# Fitting a nanobody to the helices and strand of SAV_4901

The surface covered by this nanobody lay across two helical stretches of the UPF0336 protein SAV_4901 from Streptomyces avermitilis, and extended over nearby loops to a strand. It mixed aromatic and small hydrophobic side chains with charged ones.

Target sequence: MALDQSFVGRSYPPTDPYEVGREKIREFAEAVGDPNPVYTDPEAAKALGYADVIAPPTFVFAITFKAAGQVVQDPQLGLDYSRVVHGDQKFAYTRPVRAGDRLTVTSTIESIKSLAGNDVVDVRGEVHDEAGEHVVTAITKLVARAAEEG

Starting nanobody: QVQLQESGGGLVQPGGSLRLSCAASGFGGSIIIMSWVRQAPGEGREWVSSIIWNGGMTYYADSVKGRFTIARDNVKNTLYLLMDSLKSDDTAVYYCAKVVINPDDLGLYAYWGQGTQVTVSS

In silico complex, binder last:
Amino acid sequence: MALDQSFVGRSYPPTDPYEVGREKIREFAEAVGDPNPVYTDPEAAKALGYADVIAPPTFVFAITFKAAGQVVQDPQLGLDYSRVVHGDQKFAYTRPVRAGDRLTVTSTIESIKSLAGNDVVDVRGEVHDEAGEHVVTAITKLVARAAEEG
Amino acid sequence: QVQLQESGGGLVQPGGSLRLSCAASGFGGSIIIMSWVRQAPGEGREWVSSIIWNGGMTYYADSVKGRFTIARDNVKNTLYLLMDSLKSDDTAVYYCAKVVINPDDLGLYAYWGQGTQVTVSS
Repeated sequence: MALDQSFVGRSYPPTDPYEVGREKIREFAEAVGDPNPVYTDPEAAKALGYADVIAPPTFVFAITFKAAGQVVQDPQLGLDYSRVVHGDQKFAYTRPVRAGDRLTVTSTIESIKSLAGNDVVDVRGEVHDEAGEHVVTAITKLVARAAEEG
Repeated sequence: QVQLQESGGGLVQPGGSLRLSCAASGFGGSIIIMSWVRQAPGEGREWVSSIIWNGGMTYYADSVKGRFTIARDNVKNTLYLLMDSLKSDDTAVYYCAKVVINPDDLGLYAYWGQGTQVTVSS
């Protein structure tokens, strides 16, 4: 059964604020194997004009993907999360995430399309800091494979 | 148990090409980032490239942009690094790394392979 197009434009409550810590940034940078000192040395970051260490570009995915889960778990939309796969991921940054940020994510259903019997849902995650300034927009493409009879 | 096994390294002339493979298992987490990291003799680790496994978004170090391509095969659970226009500076042991992030508490689990040697020499 195709997903209801009237859900396009539905927004979900903002996430609880996530406080970005230097130690989590360092842990993440080490885990992905990126030794760039901008992630661990405040003086290196300051030399590039940042107030503190910044996070690698993939860091924010953890909070934006978690936030997109609100869409997957919406019982009114009716996605079968066992059939959902992550089809694509895009980020459009206004600025890097930096230590000391307190970030919220507001997810909106950007589009619902049918393709070859699958539902394709684009979820737009808008990330703001506690001052209300935009940090990054995430587009998370979810592909819900057709349900099998049963 | 997550195991990462690199292969495809070898001796190649400058300007040549290689394809590295990393056979991976244990894709249980919902957030997975895979990376290639290299280490030349007597030097620290150098990040080469990463891919968001879940969505295929790729990132490259400046030193390899335009020459290397990171890719994945979700069916074979295999990460690739396609290396073209190789230079002597690319000589290193290349490691595959996997980061699994628990979305509930943002805990990180990092796994590393044993490495495969790439030697670029005339």

All structures here were modelled, so every effect on binding is a prediction, not a measurement. Numbering runs sequentially along each chain and follows no antibody scheme. Each variant was built on the best design so far, called the baseline, and compared with it.

## 1. S30L and A110L

Binder S30, in CDR1, grazed target F65, while A110, in CDR3, rested against target A31. When both became leucine, contact with the target was predicted to weaken, and the baseline stood. No reliable pose emerged, so crowding by the larger side chains was only a possible explanation.

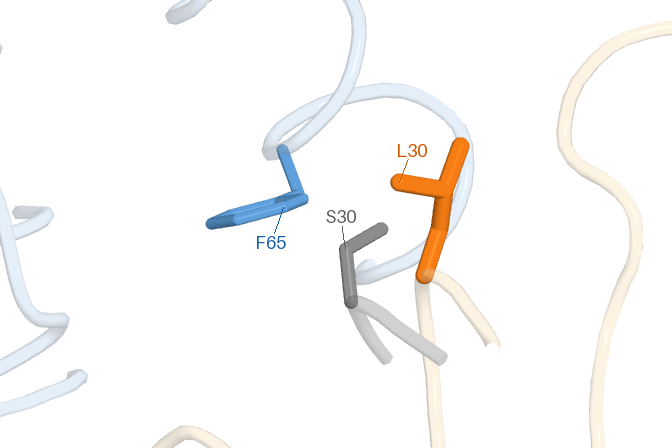
S30L beside target F65, with the old side chain gray, the new one orange and target residues blue. Throughout, dashed lines are the polar contacts of just the one model drawn; the text counts only contacts that most of the models share.

## 2. N54L and D104Y

In CDR2, N54 touched target F61 and H86, making a backbone hydrogen bond to the latter. The backbone of D104, in CDR3, bonded to target K66. Once both mutations were made, the binder was expected to grip more loosely than the baseline, and neither was kept. The complex could not be modelled confidently, leaving the cause open.

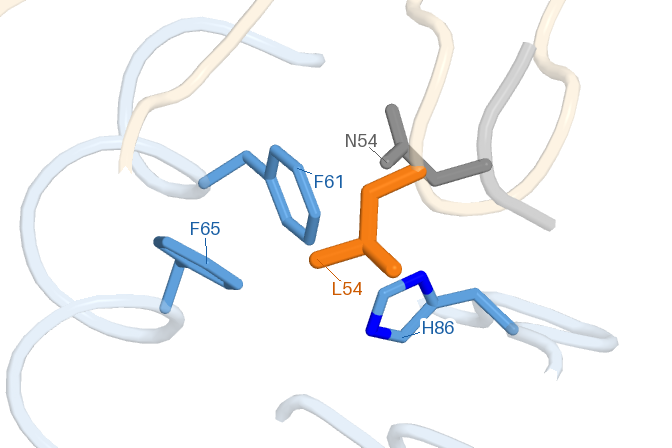
N54L with target F61, F65 and H86.

## 3. V99E and I101F

Within CDR3, V99 lay against target A31 and V32, and I101 against target F28 and A62. Introducing the pair lowered predicted affinity sharply, so it was discarded. There was no dependable pose to inspect. Burying a charge in this hydrophobic patch could have been costly, as could fitting in a ring.

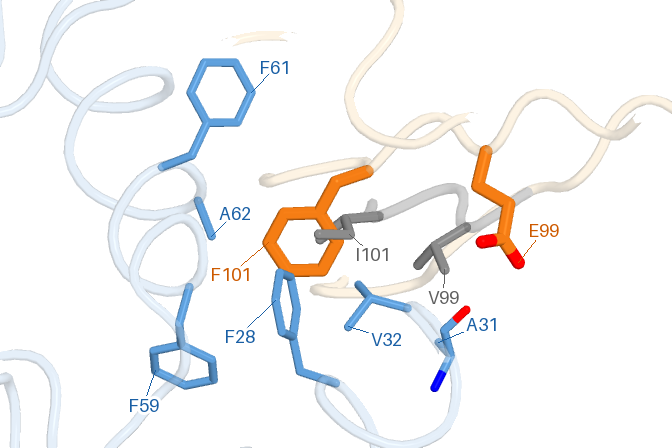
V99E and I101F among target F28, A31, V32, F59, F61 and A62.

## 4. G55A and L106F

G55, in CDR2, only brushed target H86, D88 and Q89. L106, in CDR3, touched target Y18 and A62, and its backbone bonded to target K24. With both mutations introduced, the predicted verdict was a large improvement, and this became the baseline.

A55 now packed against the residues that glycine had brushed. F106 kept leucine's contacts and added target F28 and F59, although binder N54 lost its F61 contact and H86 bond. Fuller packing probably helped, but this variant could not divide the credit.

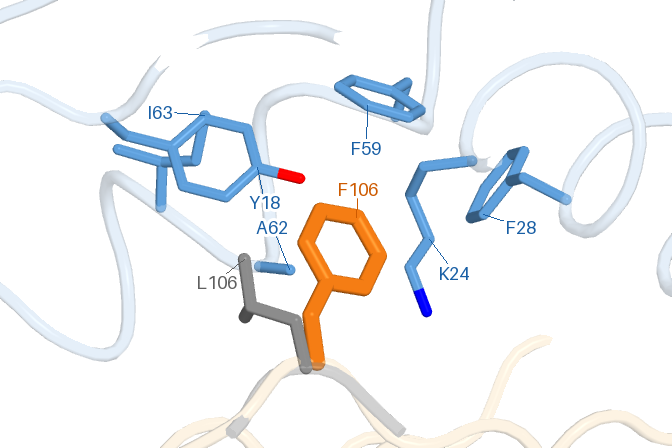
L106F with target Y18, K24, F28, F59, A62 and I63.

## 5. Y59T and F106V

Binder Y59, in CDR2, covered target P57 and T58, while F106 sat among target Y18, K24, F28, F59 and A62. With both side chains shortened, computed binding went down and the baseline stayed. T59 had no lasting contact, and V106 missed target F28 and F59. Lost aromatic packing at either site could explain the drop.

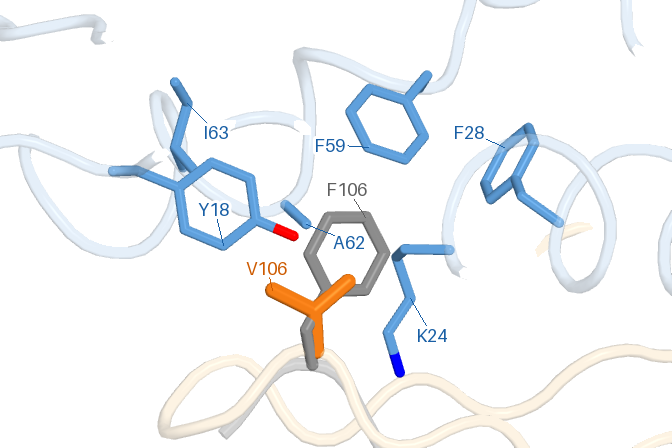
F106V with target Y18, K24, F28, F59, A62 and I63.

## 6. M57A

M57, in CDR2, stretched along target Q89, K90 and F91. When M57A was applied, the modelled interaction weakened greatly, so methionine stayed. A57 reached only target Q89. Elsewhere, some contacts formed while others vanished, including the bond from binder D104 to target K66, so the penalty may have reflected a wider shift.

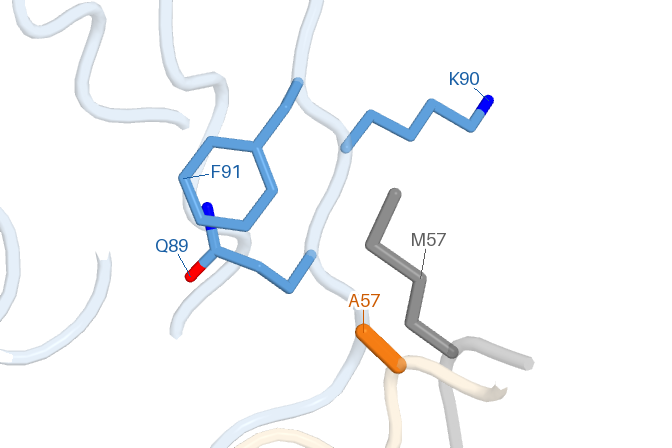
M57A beside target Q89, K90 and F91.

## 7. Y109L

Y109, in CDR3, had no consistent contact with the target. Once it became leucine, the binder was predicted to hold more tightly, and Y109L joined the baseline. L109 made no consistent contact either, so the interface did not explain the gain.

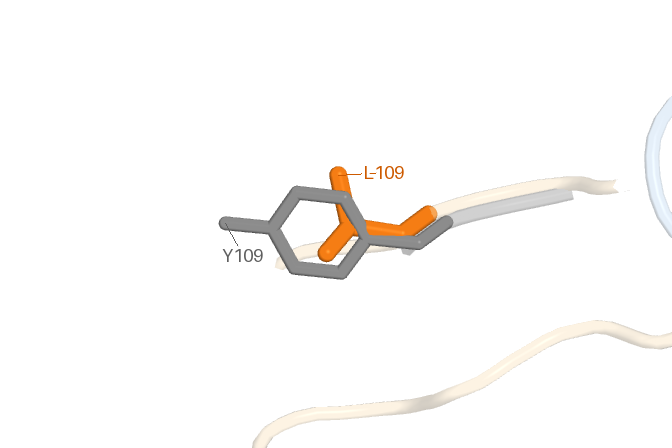
Y109L, with no target residue near enough to draw.

## 8. M57A and N102D

M57 still lay along target Q89, K90 and F91, whereas N102, in CDR3, had no regular partner. Introducing both mutations left predicted affinity about the same, and neither was adopted. A57 retained only target Q89, and D102 found no partner. Either aspartate had offset a loss, or this baseline tolerated alanine.

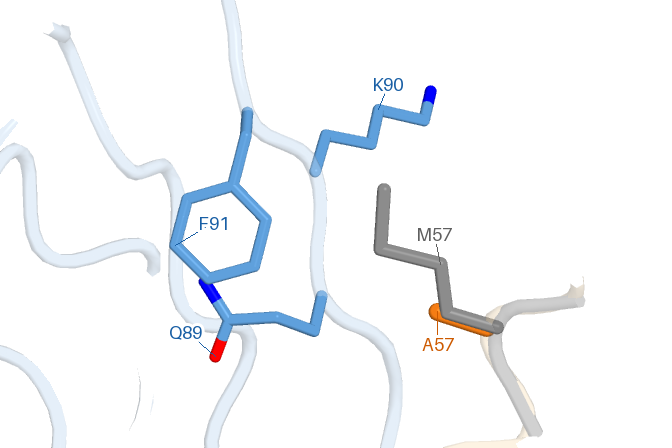
M57A with target Q89, K90 and F91.

## 9. M57A

Here M57, with the same strand contacts, was mutated alone on the baseline carrying L109. The computed verdict was essentially no change, and the baseline remained. A57 scarcely reached target Q89, yet needed no help from N102D. The contrast with variant 6 suggested that methionine's value depended on the rest of the binder.

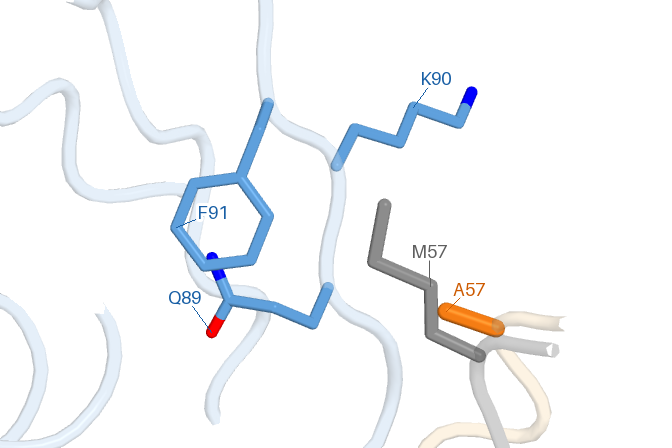
M57A near target Q89, K90 and F91.

## 10. N54Q and M57I

Binder N54 touched target H86, and M57 spanned target Q89 to F91. With both replaced, predicted binding fell, and the pair was dropped. Q54 kept the H86 contact, I57 lost target K90, and binder D104 lost its bond to target K66. Glutamine's length or isoleucine's branching may have fitted CDR2 poorly.

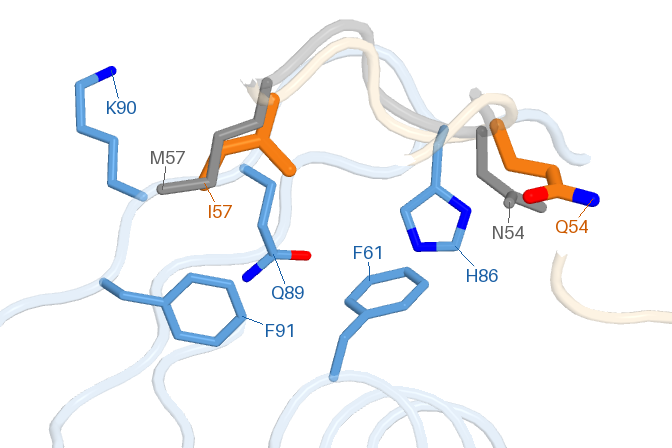
N54Q and M57I with target F61, H86, Q89, K90 and F91.

## 11. M57A and V100D

M57 again started against target Q89, K90 and F91, while V100, in CDR3, lacked a stable contact. When both mutations were applied, the interaction was predicted to strengthen, and both were carried forward.

A57 touched only target Q89, and D100 did not engage the target. Because M57A alone had been neutral on this baseline, V100D was the likely source of the gain, though the contacts did not show why.

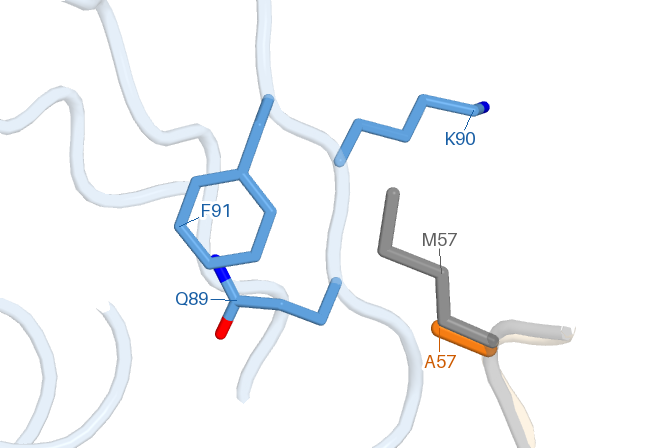
M57A alongside target Q89, K90 and F91.

## 12. I31W

Binder I31, in CDR1, leaned on target F61 and F65. Once I31W was made, the modelled grip tightened, giving a new baseline. W31 also reached target A62 and K66, and the backbone of binder P103 gained a bond to that lysine. Binder F106 exchanged its packing against target K24, F28 and F59 for I63. The broad indole ring plausibly covered the helix better than isoleucine had.

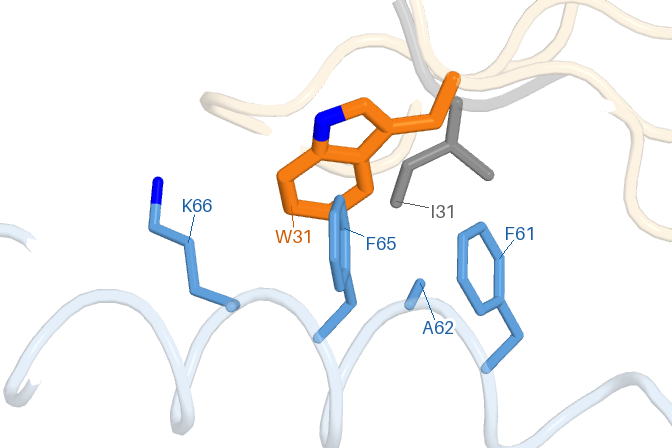
I31W with target F61, A62, F65 and K66.

## 13. A55N

Binder A55 sat against target D88 and Q89. Introducing A55N cut predicted affinity severely, so alanine stayed. N55 instead contacted target H86, forming a hydrogen bond between their backbones, and binder I52 lost target Q89. The larger polar residue may have displaced CDR2 from the strand, at a cost that the new bond could not repay.

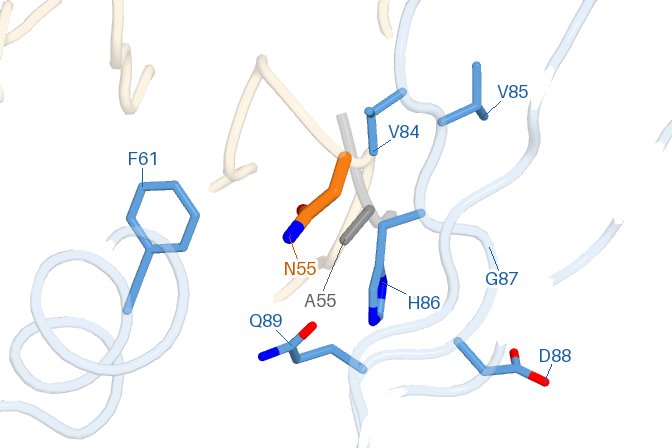
A55N with target F61, V84, V85, H86, G87, D88 and Q89.

## 14. F106L

Binder F106 now touched target Y18, A62, I63 and K66. With leucine restored, the predicted verdict was impairment, and phenylalanine was retained. L106 preserved the backbone bond to target K24 but lost target I63 and K66. This single reversal suggested that the ring's reach mattered in itself.

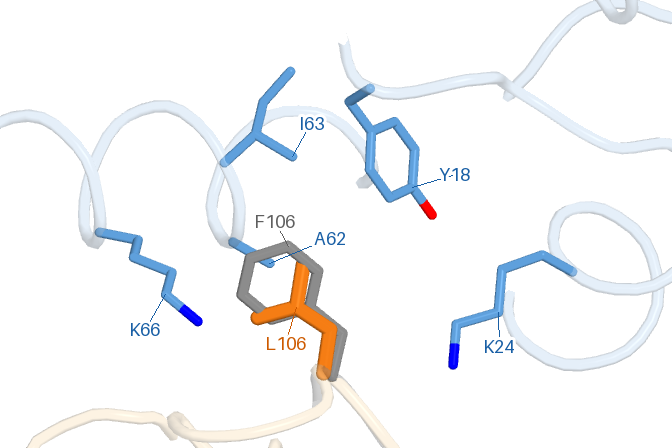
F106L with target Y18, K24, A62, I63 and K66.

## The resulting design

The best design was variant 12, carrying I31W, G55A, M57A, V100D, L106F and Y109L. It was predicted to bind far better than the starting nanobody, with a confidently modelled interface.

Final sequence: QVQLQESGGGLVQPGGSLRLSCAASGFGGSWIIMSWVRQAPGEGREWVSSIIWNAGATYYADSVKGRFTIARDNVKNTLYLLMDSLKSDDTAVYYCAKVDINPDDFGLLAYWGQGTQVTVSS

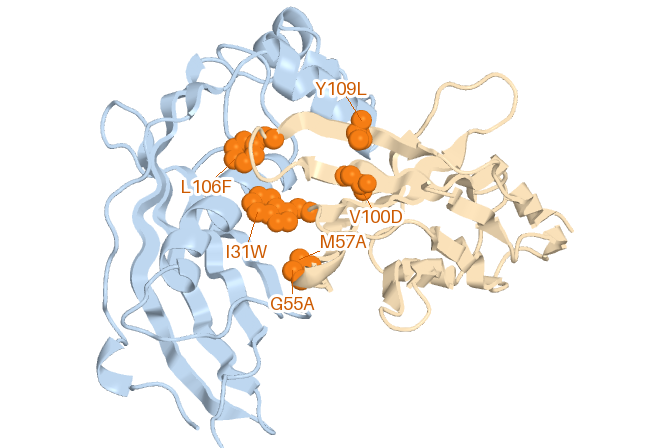
The final complex, with the target pale blue, the binder pale orange and mutated side chains as orange spheres.

## What this target wants

The predictions favored large aromatic side chains against the helical face: tryptophan at binder position 31, over target F61 and F65, and phenylalanine at 106, beside target Y18 and A62. Against target D88 and Q89, they preferred a small alanine at binder position 55. Position 57 tolerated alanine once L109 was present, and both L109 and D100 appeared helpful without steady target contacts.

Unchanged binder residues supplied much of the remaining interface, including I33 and L108 on target F28, V37 and W47 on target G33, and I52 and Y59 on target T58.

The models argued most clearly against asparagine at binder position 55 and a smaller side chain at 106. Leucine at 30 or 110, replacement of N54, isoleucine at 57, threonine at 59, glutamate at 99 and rings at 101 or 104 also fared poorly, but only in pairs, so none could be blamed alone.